The site on this bacterial RelE-family toxin poses a mixed chemical problem. Aromatic and aliphatic side chains lie beside acidic and basic ones, with a stretch of strand backbone nearby, so a binder faces a surface that is part greasy and part polar. The binder here is a helical, 68-residue minibinder. All structures and binding outcomes are computed predictions, and none has been measured.

Target sequence: MKFVLARTKKFKKSFKKLHLKDKDEAIYIDVVSKLLNGIPLDKKYKDHLLKGNTEQYKECHLKPDLLLIYRLHKNEVQLIDIGSHSELFE

Starting binder: QLPSFRELFREIGFKRSRALRLVREASELVGNEESLIALLEDVVLSRSPDPRHAEPFKGFIIEVVRSQ

Backbone model:
């Protein structure tokens, strides 16, 4: 199944502030490309539904402390936010 | 009008060979052109203080896809 990419204003702002290095950029691009193509993520990315959330947000770990918050809704992969655990959950 | 991609990549410190590889690899999985552009545009804008770089990079993505 193939999806269309959507991003929130918050995601765009957070992503710009990260200043990802080349290796992490490549991980981000690969993971999101797979999400857009409906390909299951490798277990190392710890992809899971955020419990207690009525919005059906999911979280995956691009790196141990670089988290991507997203939602699959309708035909979209919606990127909600990105950052470290402390930045996202305080 | 598409400016020189050479000047773009020099200004943002992004090797052309790397950009080419990223576009090619992502385009194998992401068939929707708008989604491919959106995915890669955020990467370019995170490296550039100048939002004017988004349009030349969009042109680069389109040219790479069409050459495949």
């Amino acid at each position: 199944m193939k999806f269309v990419l959507a991003r929130t204003k918050k995601f765009k702002k957070s992503f710009k502030k990260l200043h990802l290095k080349d290796k992490d950029e490549a991980i981000y691009i690969d993971v999101v490309s797979k999400l857009l193509n409906g390909i299951p993520l490798d277990k190392k990315y710890k992809d899971h539904l955020l419990k207690g959330n009525t919005e059906q947000y999911k979280e995956c770990h691009l790196k141990p402390d670089l988290l991507l918050i997203y939602r699959l809704h309708k035909n979209e992969v919606q990127l909600i936010d990105i950052g470290s655990h402390s930045e996202l959950f305080e | 009008q598409l400016p020189s991609f050479r000047e773009l990549f020099r200004e943002i410190g992004f090797k052309r060979s790397r950009a080419l590889r990223l576009v090619r690899e992502a385009s194998e999985l992401v068939g929707n052109e708008e989604s491919l552009i959106a995915l890669l545009e955020d990467v370019v804008l995170s490296r550039s203080p100048d939002p004017r770089h988004a349009e030349p990079f969009k042109g680069f993505i389109i040219e790479v896809v069409r050459s495949q």

The binder meets the target mainly through its second and third helices. Each trial makes replacements in the parent sequence, meaning the best design so far, and is compared with it.

## Trial 1: Ala38Ile and Asp42Lys

Both positions are on the binder's third helix. Ala38 grazes target Leu5 and Arg7, while Asp42 forms a salt bridge with target Arg7 and rests against Phe15. The prediction for the pair: a far worse binder.

No reliable bound arrangement emerges, and the parent sequence stays. Lysine probably turns an attraction to Arg7 into repulsion, though the bulkier isoleucine could contribute.

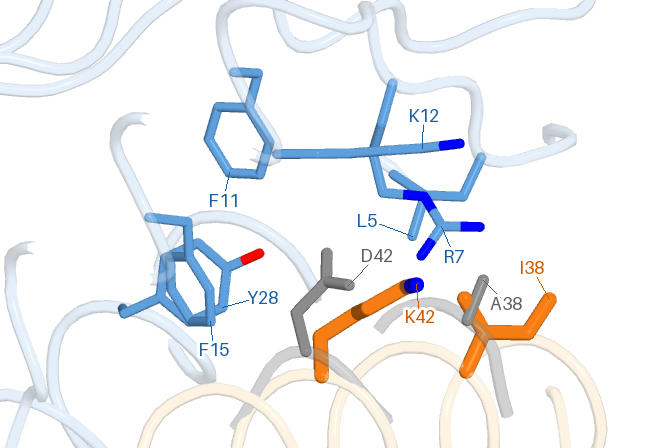
Asp42Lys and Ala38Ile, with old side chains gray, new ones orange, and target residues including Leu5, Arg7 and Phe15 blue. Here and below, any dashes link polar atoms that lie close in one sampled model; the discussion ignores those that don't recur across predictions.

## Trial 2: Val43Arg and Ser46Asp

Further along that helix, Val43 nestles among target Phe15, Glu25, Tyr28 and Ile29, and Ser46 also meets Phe15. Once these replacements are made, the predicted interaction is severely undermined.

The binder cannot be placed with confidence, and both are dropped. Burying charges against mostly nonpolar neighbours means stripping away their water, which is a plausible cause.

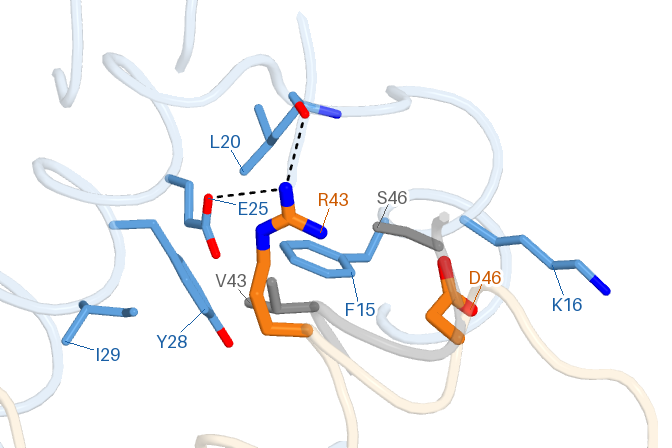
Val43Arg and Ser46Asp beside target Phe15, Glu25, Tyr28 and Ile29.

## Trial 3: Asp42Ser and Ser48Met

Binder Asp42 pairs with target Arg7 and touches Phe15, while Ser48, in a binder loop, only brushes target Lys16. With both replacements applied, binding is expected to go down, so neither is kept.

Ser42 hydrogen-bonds to Arg7 and still meets Phe15, but Met48 finds no lasting partner. Binder Glu41 picks up a salt bridge to Arg7, while binder Leu40 and Val43 lose contact with target Ile29 and Phe15, respectively. Looser packing may explain the decline, but the blame cannot be divided.

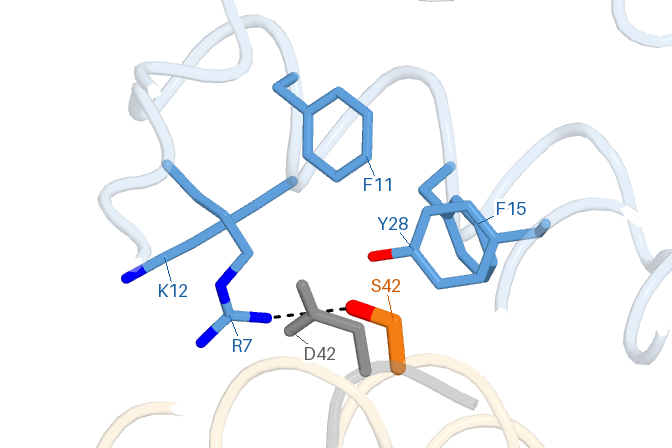
Asp42Ser with target Arg7, Phe11, Lys12 and Phe15.

## Trial 4: Phe14Met

Phe14 sits in a binder loop at the rim of the interface, just skimming target Glu25. Following Phe14Met, the binder is predicted to hold the target more tightly, and Met14 joins the parent sequence.

Methionine makes the same marginal contact, and binder Leu39 loses its contact with target Ile29. The contacts do not explain this gain.

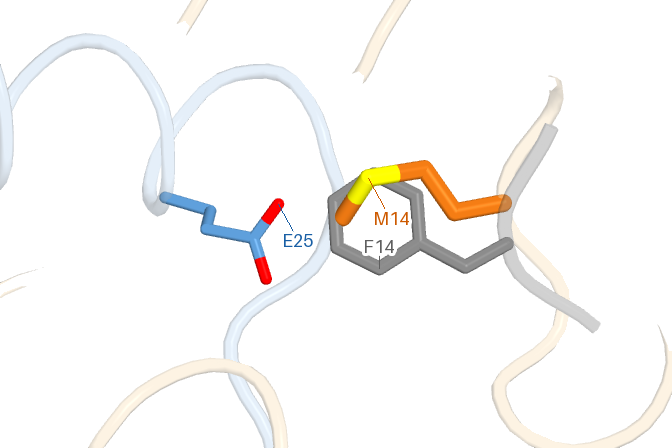
Phe14Met near target Glu25.

## Trial 5: Leu39Tyr and Val43Ile

These positions lie one turn apart on the third helix. Leu39 leans on target Tyr28 and Val32, and Val43 on target Phe15, Glu25, Tyr28 and Ile29. In the model, the pair seems to hurt binding badly.

There is no trustworthy complex to inspect, and the parent sequence is unchanged. Isoleucine adds only one carbon, so the large, polar-tipped tyrosine ring is the likelier misfit.

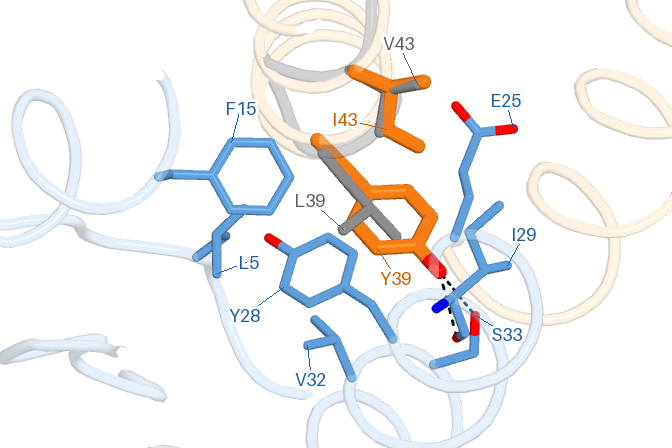
Leu39Tyr and Val43Ile with target Phe15, Tyr28, Ile29 and Val32.

## Trial 6: Ala26Ser

Ala26, on the binder's second helix, lightly touches target Ile29 and Ser33. Ala26Ser weakens predicted binding and is discarded.

Serine keeps only the faint Ile29 contact. Despite new contacts elsewhere with target Asn37 and Arg7, binder Leu22 and Leu40 both come off Ile29, and binder Arg18 loses its hydrogen bond to the backbone of target Asp22. A hydroxyl here may disturb the nonpolar packing around Ile29.

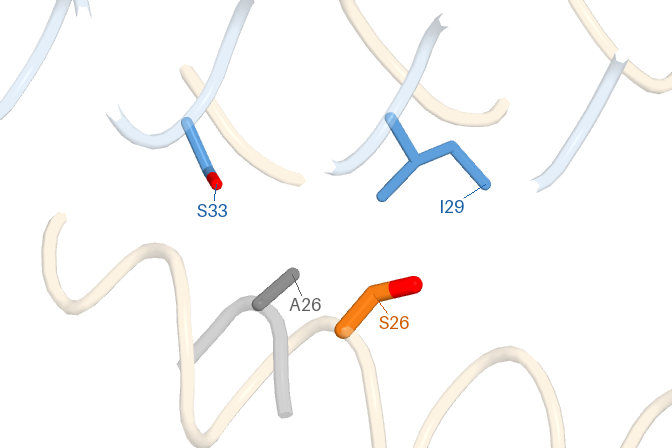
Ala26Ser opposite target Ile29 and Ser33.

## Trial 7: Leu39Glu and Val43Met

Binder Leu39 covers target Tyr28 and Val32, while Val43 fills the adjoining space between target Phe15, Glu25, Tyr28 and Ile29. The computed result: a much poorer binder.

No dependable binding mode is found, so the parent sequence stands. A carboxylate is probably costly on this hydrophobic surface, although the longer methionine may also crowd its neighbours.

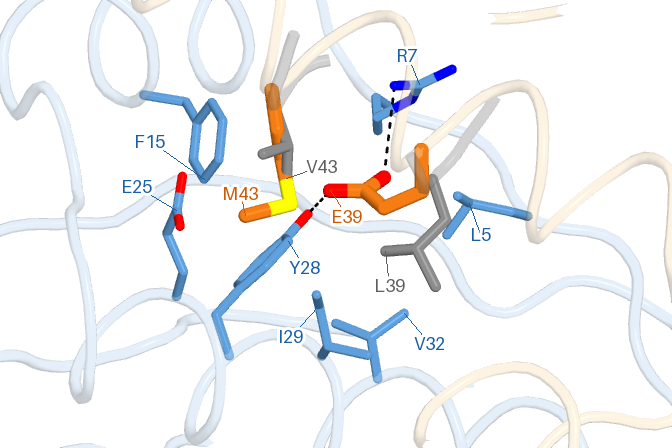
Val43Met and Leu39Glu with target Phe15, Tyr28, Ile29 and Val32.

## Trial 8: Leu40Phe and Asp42Gln

On the third helix, Leu40 lies against target Ile29, and Asp42 engages target Arg7 and Phe15. Once both replacements are made, the modelled interaction is strengthened, and both are carried forward.

Phe40 stays on Ile29. Gln42 trades the salt bridge for a hydrogen bond to Arg7 and reaches target Phe11 and Lys12 as well as Phe15. Binder Leu29, Asn32 and Ala38 gain hydrogen bonds to target Asn37, Phe3 and Arg7, respectively. Broader coverage may be the benefit, but neither replacement can claim it alone.

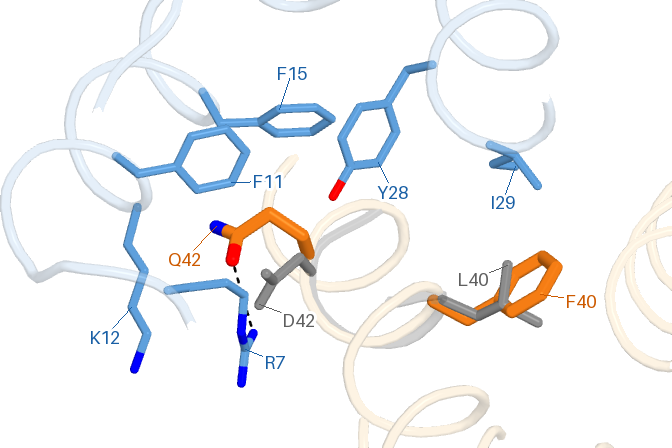
Asp42Gln and Leu40Phe with target Arg7, Phe11, Lys12, Phe15 and Ile29.

## Trial 9: Ser46Met and Pro56Ala

Ser46, near the end of the third helix, touches target Phe15. Pro56, in the fourth helix, has no persistent target contact. With these applied, predicted binding goes up, and both enter the parent sequence.

Met46 extends across target Phe15, Leu18 and Leu20, while Ala56 stays out of the interface. The added hydrophobic contact could help, but so could removing a proline from a helix, and this trial cannot separate them.

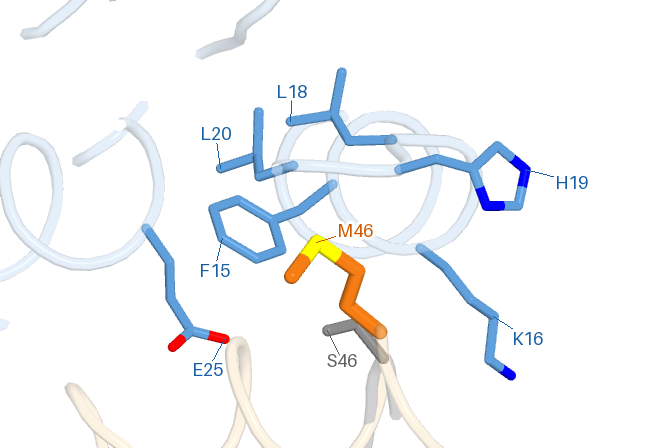
Ser46Met beside target Phe15, Leu18 and Leu20.

## Trial 10: Asn32Glu and Glu41Gln

Asn32, in a binder loop, hydrogen-bonds to the backbone of target Phe3, and Glu41 on the third helix forms a salt bridge with target Arg7. Following these replacements, the binder is expected to bind about as tightly as the parent sequence, which is retained.

Glu32 rests on target Val4 instead, and Gln41 hydrogen-bonds to Arg7. The new contacts may roughly compensate for the old.

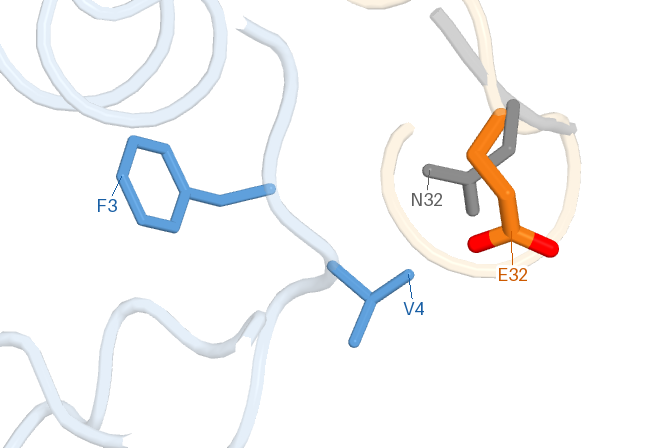
Asn32Glu next to target Phe3 and Val4.

## Trial 11: Arg18Lys and Ala38Tyr

Arg18, on the second helix, makes salt bridges with target Asp22 and Glu25 and hydrogen-bonds to the Asp22 backbone. Binder Ala38 sits against target Leu5. By prediction, the pair seems binding-neutral, and it is not adopted.

Lys18 keeps the Asp22 salt bridge but not the other polar links, and Tyr38 lies along target Arg7. Position 38 apparently has room for a ring, although opposing effects could be cancelling.

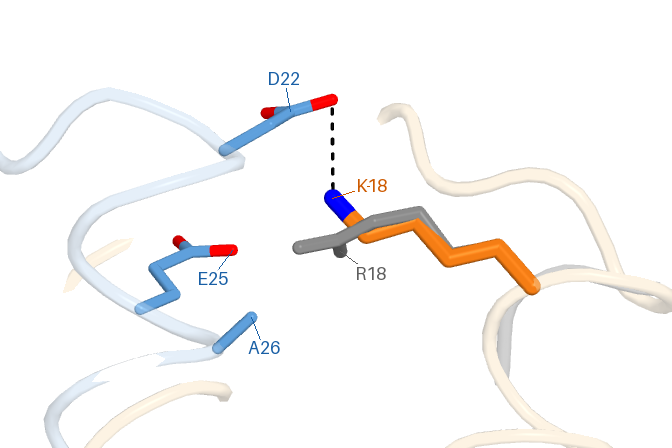
Arg18Lys with target Asp22, Glu25 and Ala26.

## Trial 12: Ala38Val

Here binder Ala38, in contact with target Leu5, is replaced alone. Ala38Val leaves predicted binding essentially as it is, so alanine stays.

Valine touches both Leu5 and Arg7, but binder Ser35 and Gln42 lose packing against those same target residues. Contact seems to be redistributed with little net benefit.

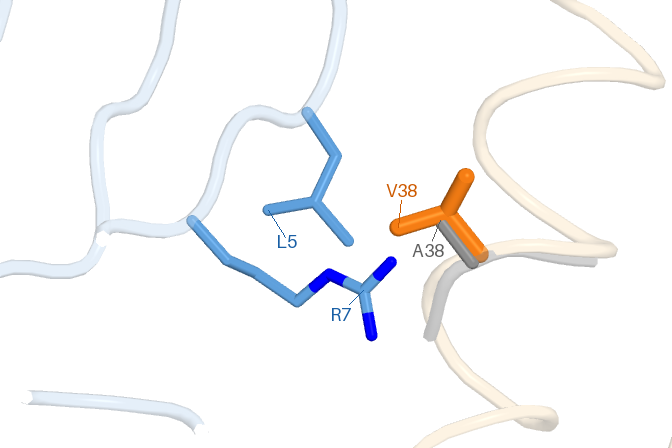
Ala38Val with target Leu5 and Arg7.

## Trial 13: Gln42Asp and Val43Ile

In the parent sequence, Gln42 spreads over target Arg7, Phe11, Lys12 and Phe15, and Val43 meets target Glu25, Tyr28 and Ile29. The modelled outcome: no real change in binding, and neither is kept.

Asp42 regains the Arg7 salt bridge but gives up Phe11 and Lys12, while Ile43 adds Phe15. Tolerance of isoleucine here points toward tyrosine as the trouble in trial 5, although the parent sequence has since changed.

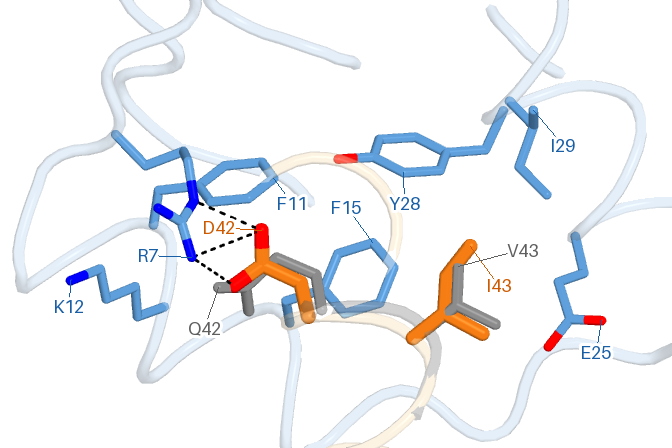
Gln42Asp and Val43Ile with target Arg7, Phe15, Tyr28 and Ile29.

## Trial 14: Arg18Met and Ser35Leu

Binder Arg18 pairs with target Asp22 and Glu25, and Ser35, early in the third helix, hydrogen-bonds to the backbone of target Leu5. If both replacements are applied, computed binding goes down, so the parent sequence remains.

Met18 still touches Asp22 but makes no salt bridge or hydrogen bond. Leu35 covers target Phe3, Val4 and Leu5 without the backbone bond, and binder Asn32 loses its bond to Phe3 too. Nonpolar contact probably fails to repay these polar losses, though either replacement could dominate.

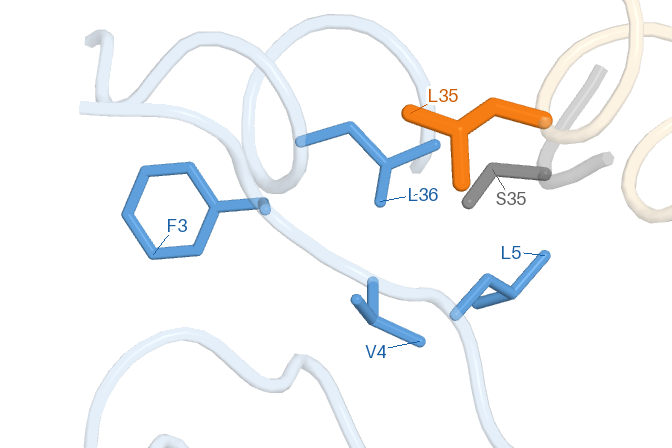
Ser35Leu with target Phe3, Val4, Leu5 and Leu36.

## Trial 15: Arg18Lys

This trial isolates binder Arg18, with its salt bridges to target Asp22 and Glu25 and its bond to the Asp22 backbone. Following Arg18Lys, predicted binding is about as tight as before, and arginine is retained.

Lysine again bridges only to Asp22, and binder Leu22 shifts from target Ile29 to Ala26. A positive charge near Asp22 may be enough at this position.

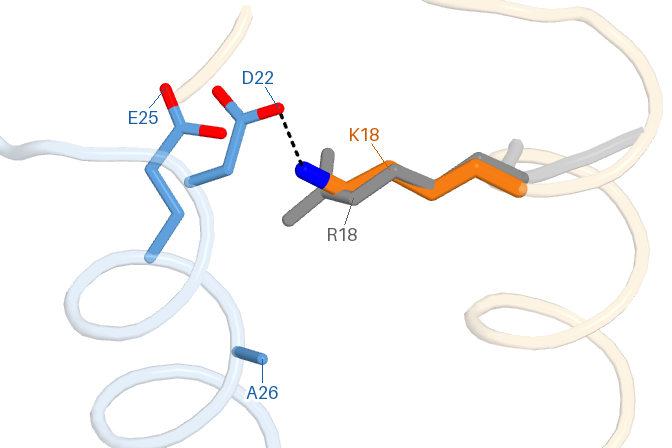
Arg18Lys facing target Asp22, Glu25 and Ala26.

## Trial 16: Met46Ser and Gly59Arg

Binder Met46 lies over target Phe15, Leu18 and Leu20, while Gly59 in the fourth helix makes no sustained target contact. This pair seems to make little difference to computed binding and is not carried forward.

Ser46 keeps only Phe15, and Arg59 finds no steady partner. Either methionine's extra reach matters less than it appears to, or replacing a helical glycine offsets its loss.

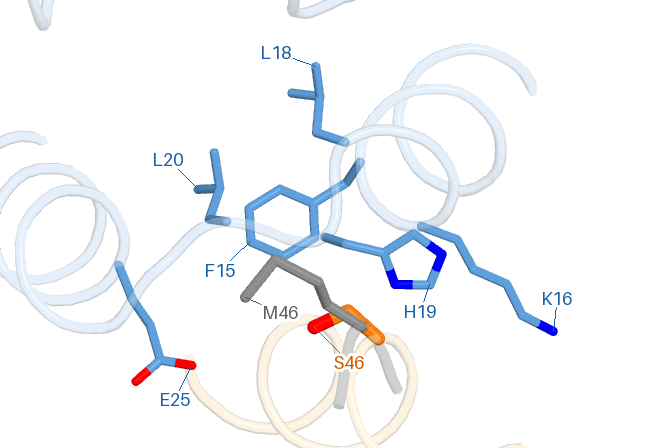
Met46Ser near target Phe15, Leu18 and Leu20.

## The resulting design and the target's preferences

The best design is the one from trial 9, carrying Phe14Met, Leu40Phe, Asp42Gln, Ser46Met and Pro56Ala. It is predicted to bind far better than the start, with a confidently modelled interface.

Final binder: QLPSFRELFREIGMKRSRALRLVREASELVGNEESLIALFEQVVLMRSPDPRHAEAFKGFIIEVVRSQ

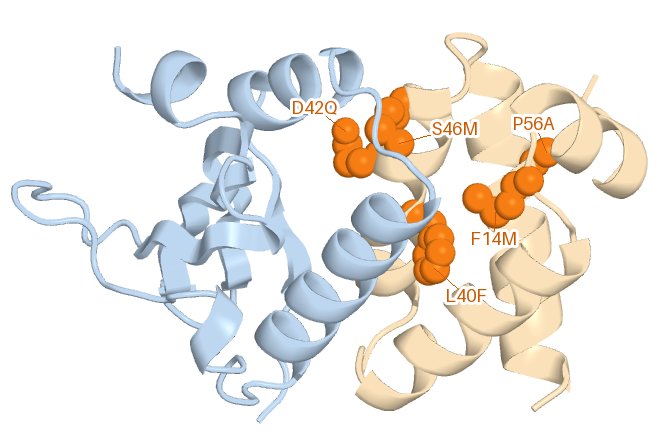
The whole final complex, with the target pale blue, the binder pale orange and side chains that differ from the start as orange spheres.

The predictions favor a hydrophobic face on the binder's third helix: leucine at 39 and valine or isoleucine at 43, covering target Tyr28, Ile29 and Val32, with Phe40 alongside. Glutamine or aspartate suits position 42, next to target Arg7. Met46 extends the face, although its own contribution is uncertain, and Met14 helps for reasons the contacts do not reveal. Position 38 accepts a range of sizes.

Around that core, the favored designs keep arginine or lysine at binder position 18 for target Asp22, Arg47 for target Asp22 and Glu25, and a small hydrogen-bonding serine at 35 for the backbone of target Leu5. Mostly on the evidence of paired replacements, the predictions argue against charges at binder positions 39, 43 and 46, tyrosine at 39, lysine or serine at 42, serine at 26, and making both 18 and 35 nonpolar.